The target is the ATP synthase F1 complex delta/epsilon subunit N-terminal domain-containing protein from Clostridium.

Target sequence: MENSIKLIVSTPFKEHYNIDIKKIITESITGRIEILPKHSPLIAILKPALTEFEDINGEKHSFRSSKGLMEVTNNEVTIVCNNIENSN

Starting nanobody, numbered sequentially: QVQLVETGGGLVQPGGSLRLSCTASGFNFTRDWMNWVRQAPGKGLEWLSGIYPLVDFISYADSVKGRFTISRDNAKNTLYLQMNSLQPDDTAVYFCARVPIGGSSDDDDDRVYWGQGTQVTVSS

Predicted starting complex, target first:
Amino acid sequence: MENSIKLIVSTPFKEHYNIDIKKIITESITGRIEILPKHSPLIAILKPALTEFEDINGEKHSFRSSKGLMEVTNNEVTIVCNNIENSN
Amino acid sequence: QVQLVETGGGLVQPGGSLRLSCTASGFNFTRDWMNWVRQAPGKGLEWLSGIYPLVDFISYADSVKGRFTISRDNAKNTLYLQMNSLQPDDTAVYFCARVPIGGSSDDDDDRVYWGQGTQVTVSS
Repeated sequence: MENSIKLIVSTPFKEHYNIDIKKIITESITGRIEILPKHSPLIAILKPALTEFEDINGEKHSFRSSKGLMEVTNNEVTIVCNNIENSN
Repeated sequence: QVQLVETGGGLVQPGGSLRLSCTASGFNFTRDWMNWVRQAPGKGLEWLSGIYPLVDFISYADSVKGRFTISRDNAKNTLYLQMNSLQPDDTAVYFCARVPIGGSSDDDDDRVYWGQGTQVTVSS
């Protein structure tokens, strides 16, 4: 989809998200990263931080993750880490 | 067929060491986030360490940092956990877990897989 990118967020225990989104913002060890649809490929090491994303309906979501890894390829963002805490 | 088999558990005295192995088959080991997880009797699951072999990313839980070392042998498709300075609180079943990352294949490669586990008992 040209206006969306797939977000998958997983821990070894479960898949927390598997949805289409408009953008995601997180913190890598080298700084803040914003991923939009059709973003070029990258791999980044994420530090423990608040990650925010906007779903295809314009609703905003957030979660706090442990140190992890993000890979962007084929219009898909995958985040893996050992622990996810919802902002709730 | 994706398979993960843990070995190397056993009984050890406090302060002792063990090395666990996890042999993987049926998938590309170098493309996945590989993890060690444990479950103590009557407790929930605890993540211990993870390694992403492609970029050599390694992370540890604070409870084991400095005592446990994760490593891999890509030629043998084997993940290791060296456990030193073991204490009774380390008694648990230890599992390796595969978390897929990057582009997926169509053949069940999108799922987290676990081995059967290996028992580690730390007791005097």

Every structure and binding outcome here is a prediction, with no experimental measurement behind it.

## Trial 1

We begin with G103→S + V112→L, and the modelled interaction gets weaker. In the binder's CDR3 loop, G103 grazes target T73 and N74, while V112 rests against target P12. The variant cannot be placed reliably, so the cause is unclear. The starting design remains our parent sequence.

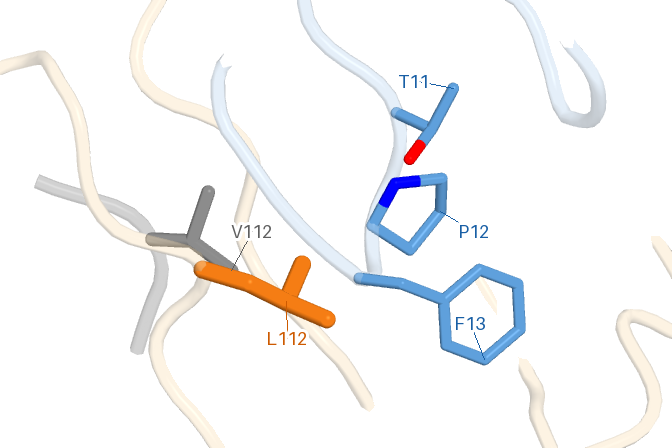
V112→L overlaid on the earlier pose, with the old side chain gray, the new one orange, and target T11, P12 and F13 blue. In every panel, a dashed line is a polar contact in that particular model; the text goes by what most predictions agree on, which may be fewer bonds.

## Trial 2

F57→L + S59→W + I101→L + G102→K is predicted to be strongly deleterious. The parent's F57 covers target I45 and K67 through L69, I101 reaches target V80 and its neighbours, and the G102 backbone hydrogen-bonds to target E71. Any of these contacts could suffer, but the new pose is too uncertain to tell.

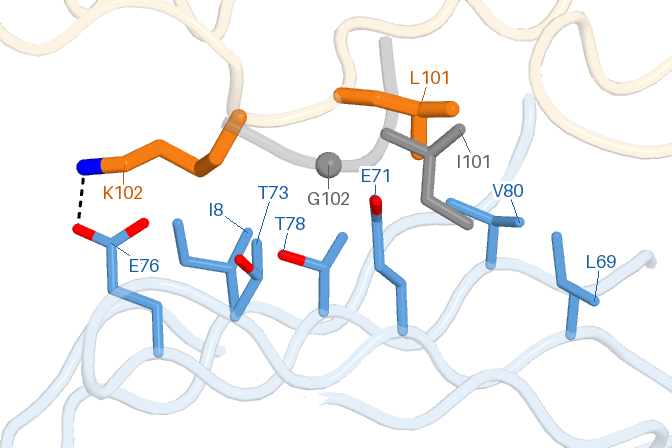
G102→K + I101→L near target L69, E71, T78 and V80.

## Trial 3

With W33→Y + Y52→I + P100→A + V112→L, the nanobody is predicted to bind far more tightly. Y33 in CDR1 keeps target P12, V80 and C81 but releases N82, and I52 in CDR2 still meets target L69. A100 remains marginal, residue 112 moves from target P12 to K14, and binder R111 gains target I8.

Smaller side chains at 33 and 52 may fit this hydrophobic surface better, though no swap is isolated. All four enter the parent sequence.

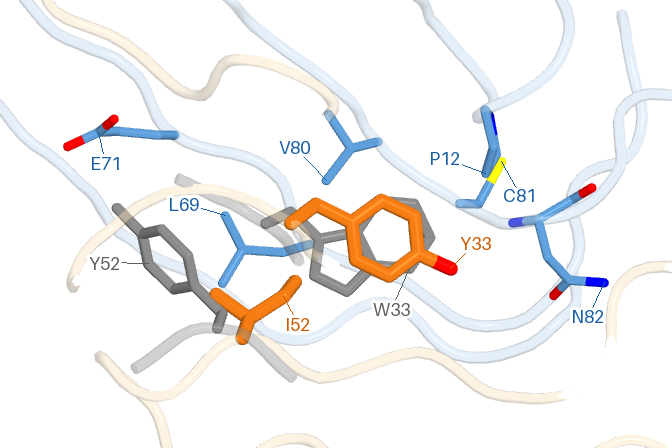
W33→Y + Y52→I near target P12, L69, V80 and N82.

## Trial 4

L54→W + F57→W is predicted to destabilize the complex. In CDR2, W54 presses against target I43 and E71, where leucine only brushes I43, and W57 retains target I45, K67 and G68. The contacts do not explain the loss, but added bulk is evidently no guarantee of improvement.

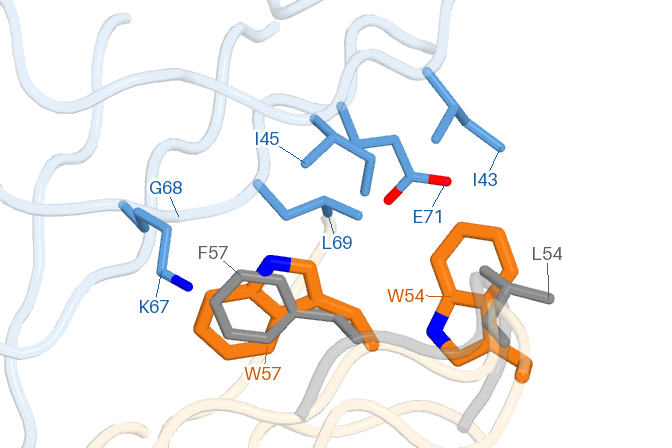
L54→W + F57→W near target I43, I45, K67 and E71.

## Trial 5

After T30→L + D32→S, the modelled interaction gets stronger. Neither CDR1 position touches the target steadily, before or after, although binder S59 now meets target K67. The effect may be indirect, perhaps through loop shape or the removal of a negative charge. We carry both swaps forward.

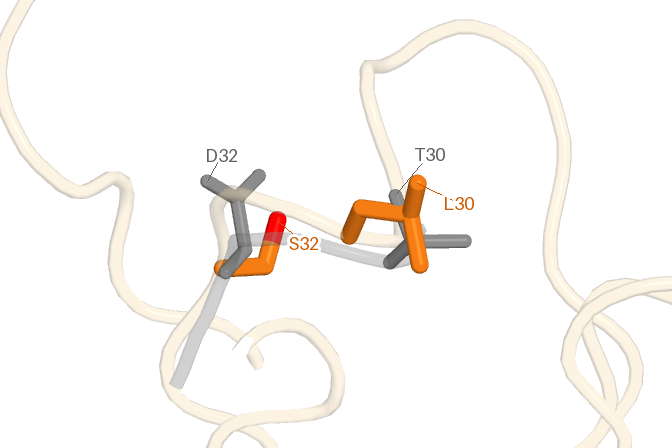
T30→L + D32→S, with no target residue close enough to draw.

## Trial 6

L30→T + Y33→W + I52→Y + L112→V restores four starting residues, and predicted binding is much weaker. Yet W33 regains target N82, and Y52 hydrogen-bonds to the target's K67 backbone. Meanwhile, binder F57 loses target G68 and binder S59 loses K67. One reading is that the larger rings gain contacts at their neighbours' expense.

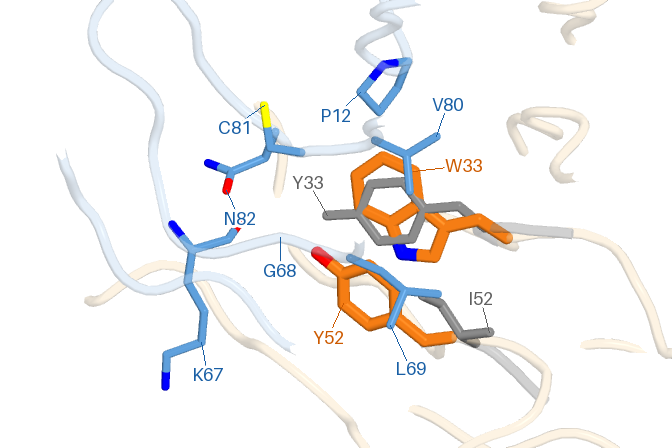
Y33→W + I52→Y near target P12, K67, L69 and N82.

## Trial 7

Next, Y33→L + S59→D + V99→Y + G102→T is predicted to destabilize the complex severely. In the parent sequence, Y33 and V99 both lie against target P12 and V80. Removing one ring and adding another elsewhere may spoil that fit, but we have no dependable structure to check.

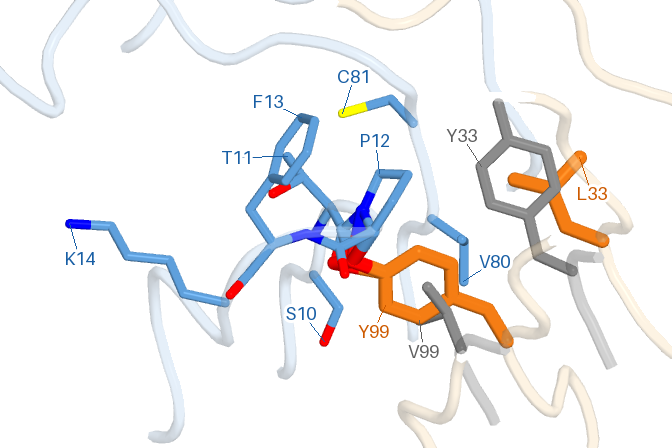
V99→Y + Y33→L near target P12, F13, V80 and C81.

## Trial 8

For I52→V + F57→I, the prediction is much weaker binding. V52 still reaches target L69, but I57 holds only target I45, giving up K67 and G68. Binder S59 also loses K67, though Y33 gains a hydrogen bond to the target's N82 backbone. A flat ring at 57 plausibly covers this stretch better than a branched chain.

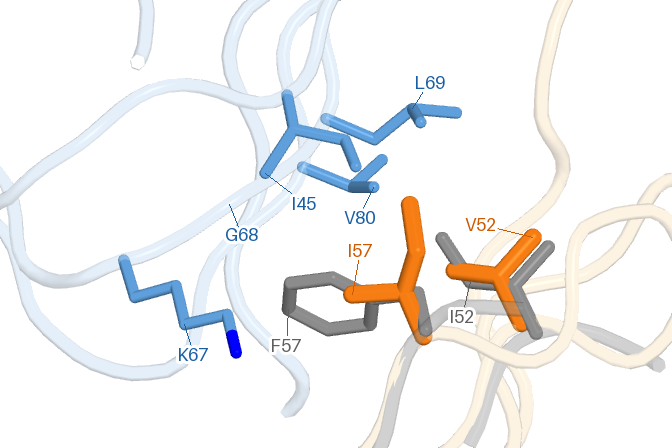
F57→I + I52→V near target I45, K67, G68 and L69.

## Trial 9

R31→K + Y33→R + I52→L + S105→T is predicted to be highly deleterious. The parent's R31 forms a salt bridge with target E71, which lysine could in principle preserve. Arginine at 33, however, would bring charge toward nonpolar target P12 and V80. Without a trustworthy pose, that remains only a suspect.

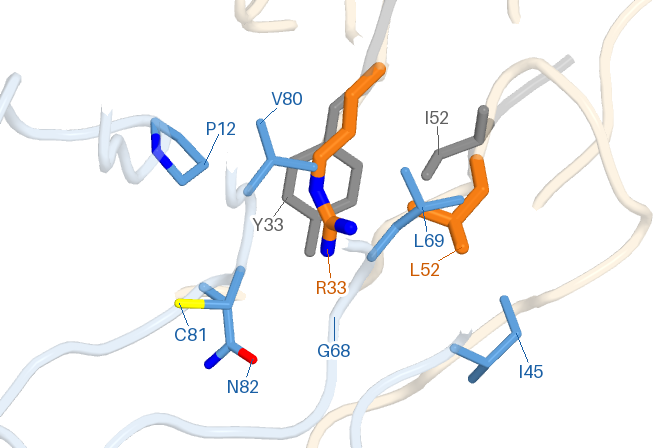
Y33→R + I52→L overlaid on the earlier pose, near target P12, L69 and V80.

## Trial 10

With R31→M + V99→M, the modelled interaction weakens sharply. Methionine at 31 cannot form the salt bridge to target E71, and at 99 it may be too long for the space beside target P12 and V80. No reliable pose emerges, so we cannot separate these explanations.

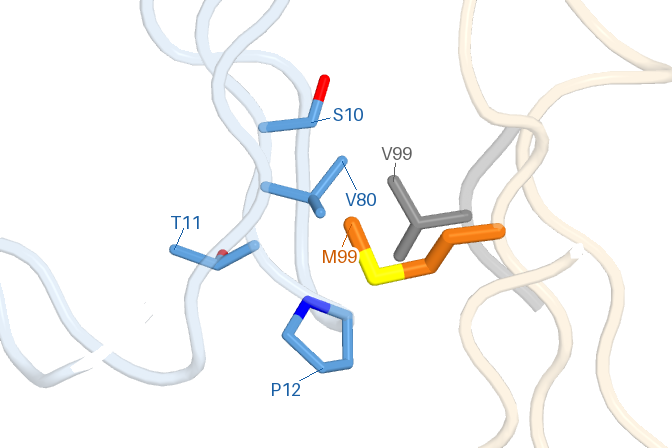
V99→M near target S10, T11, P12 and V80.

## Trial 11

The Y33→W + I101→L variant is predicted to bind more weakly. W33 loses target C81, and L101 keeps target V80 but loses E71. Binder V99 and S59 also part from target V80 and K67, respectively. Tryptophan may be crowding the interface, which would agree with trials 3 and 6.

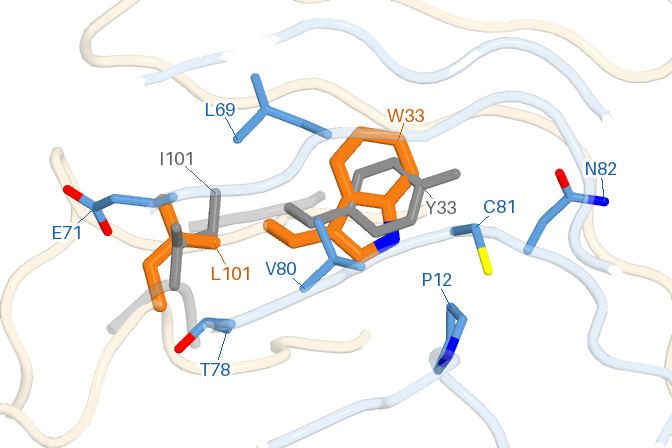
Y33→W + I101→L near target P12, E71, V80 and C81.

## Trial 12

R31→L + L112→M is predicted to destabilize the complex greatly. L31 gives up the salt bridge to target E71, and M112 trades target P12 for E15 while keeping K14. Binder G102 gains a backbone hydrogen bond to E71, apparently too little compensation. As in trial 10, the lost charge pair is a plausible contributor.

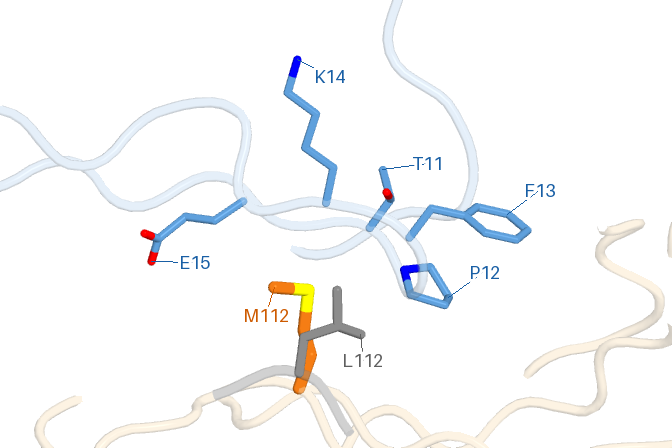
L112→M near target P12, K14 and E15.

## Trial 13

I52→T + S59→D makes the modelled interaction far weaker. D59 does form a salt bridge with target K67, but the smaller, polar T52 lets go of target L69. The pose shifts, with binder Y33 and L112 losing target P12, and V99 losing target V80. The new charge pair seems unable to replace that hydrophobic packing.

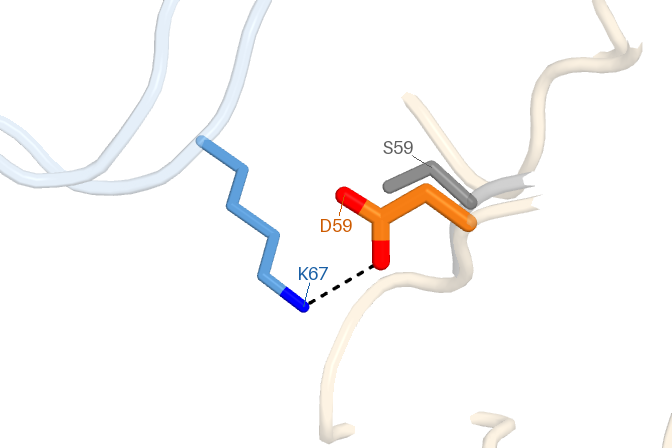
S59→D beside target K67, with the old binder overlaid on the new pose.

## Trial 14

We now try I52→L + V55→Y + F57→M + V99→R, and expected binding falls steeply. The swaps remove the ring lying across target I45, K67 and G68, and put a long, charged chain where valine meets target P12 and V80. Either could be costly, but the variant's placement is unresolved.

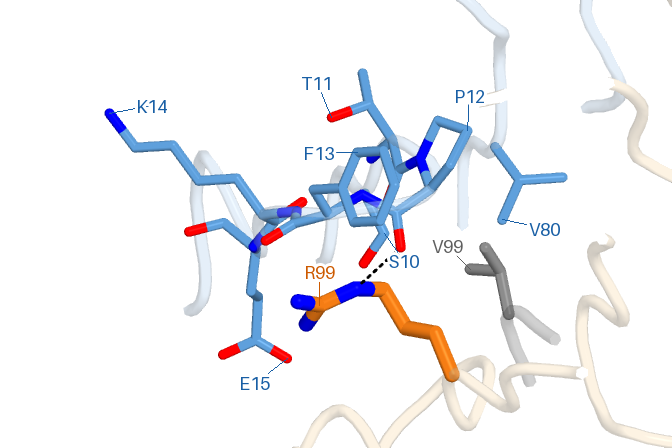
V99→R near target S10, P12, E15 and V80.

## Trial 15

Y33→R + F57→T is predicted to be very deleterious. Both aromatic rings give way to polar side chains, one facing target P12 and V80, the other target I45 and G68. Lost nonpolar coverage is a reasonable inference, although no convincing arrangement of the complex is found.

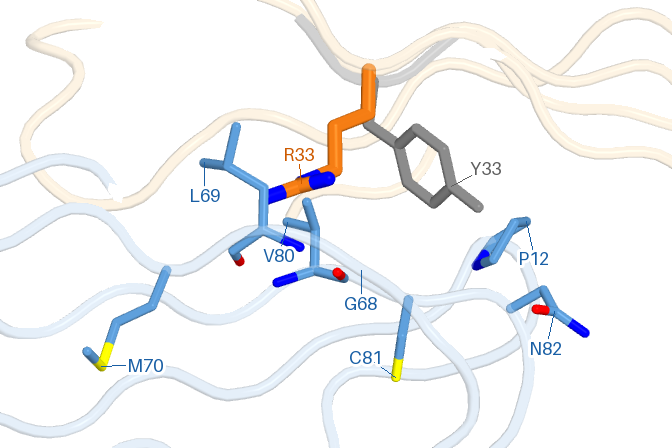
Y33→R overlaid on the earlier pose, near target P12, V80 and C81.

## Trial 16

I101→L + L112→I is predicted to stabilize the complex. I112 holds target P12 and K14 while adding E15, and L101 keeps target V80 but leaves E71. Hydrogen bonds appear from binder Y33 to the target's N82 backbone, and from the binder's G102 backbone to E71.

Since I101→L also features in trial 11, its partner swap seems to matter. Both swaps join the parent sequence.

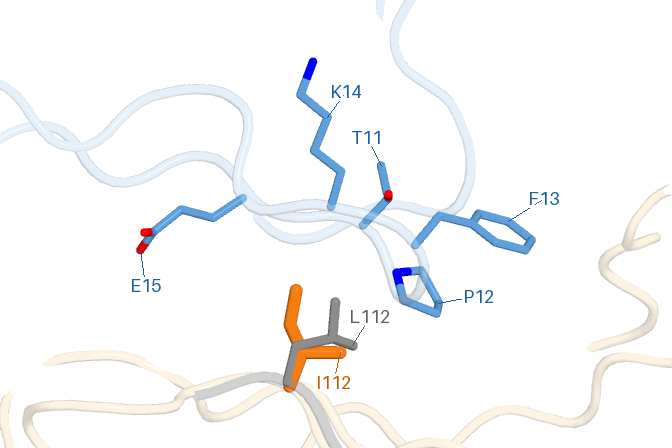
L112→I near target P12, K14 and E15.

## What this target wants

Trial 16 gives the best design overall, predicted to bind far more tightly than the start. It carries T30→L + D32→S + W33→Y + Y52→I + P100→A + I101→L + V112→I.

Final sequence: QVQLVETGGGLVQPGGSLRLSCTASGFNFLRSYMNWVRQAPGKGLEWLSGIIPLVDFISYADSVKGRFTISRDNAKNTLYLQMNSLQPDDTAVYFCARVALGGSSDDDDDRIYWGQGTQVTVSS

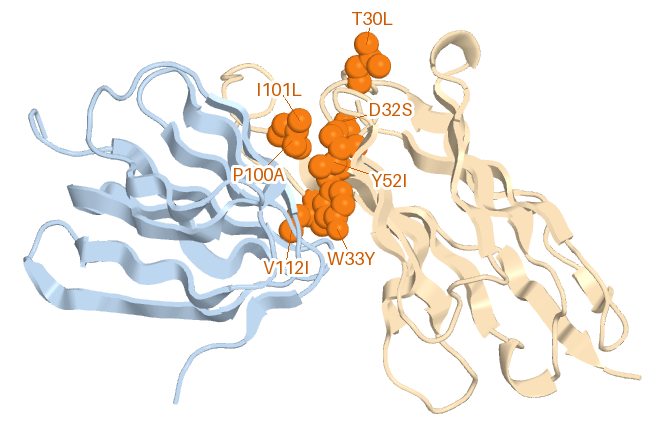
The final complex, with the target pale blue, the binder pale orange, and side chains that differ from the start as orange spheres.

The predictions favor closely fitted hydrophobic coverage of target P12, L69 and V80. In the binder, that means tyrosine at 33, isoleucine at 52 and 112, compact valine at 99, and leucine or isoleucine at 101. Phenylalanine at 57 spans target I45, K67 and G68. Framework residues V37, L45, W47 and W114, never varied here, surround target F13, and W114 also hydrogen-bonds to the target's P12 backbone.

Around this core, the favored design meets target E71 with R31 and the G102 backbone, and target E76 with R111 and the G103 backbone.

The predictions disfavor designs with arginine or tryptophan at 33, larger residues at 99, threonine at 52, no ring at 57, or no positive charge at 31. These are inferences from combined swaps, but together they favor preserving the hydrophobic fit over adding bulk or a lone salt bridge.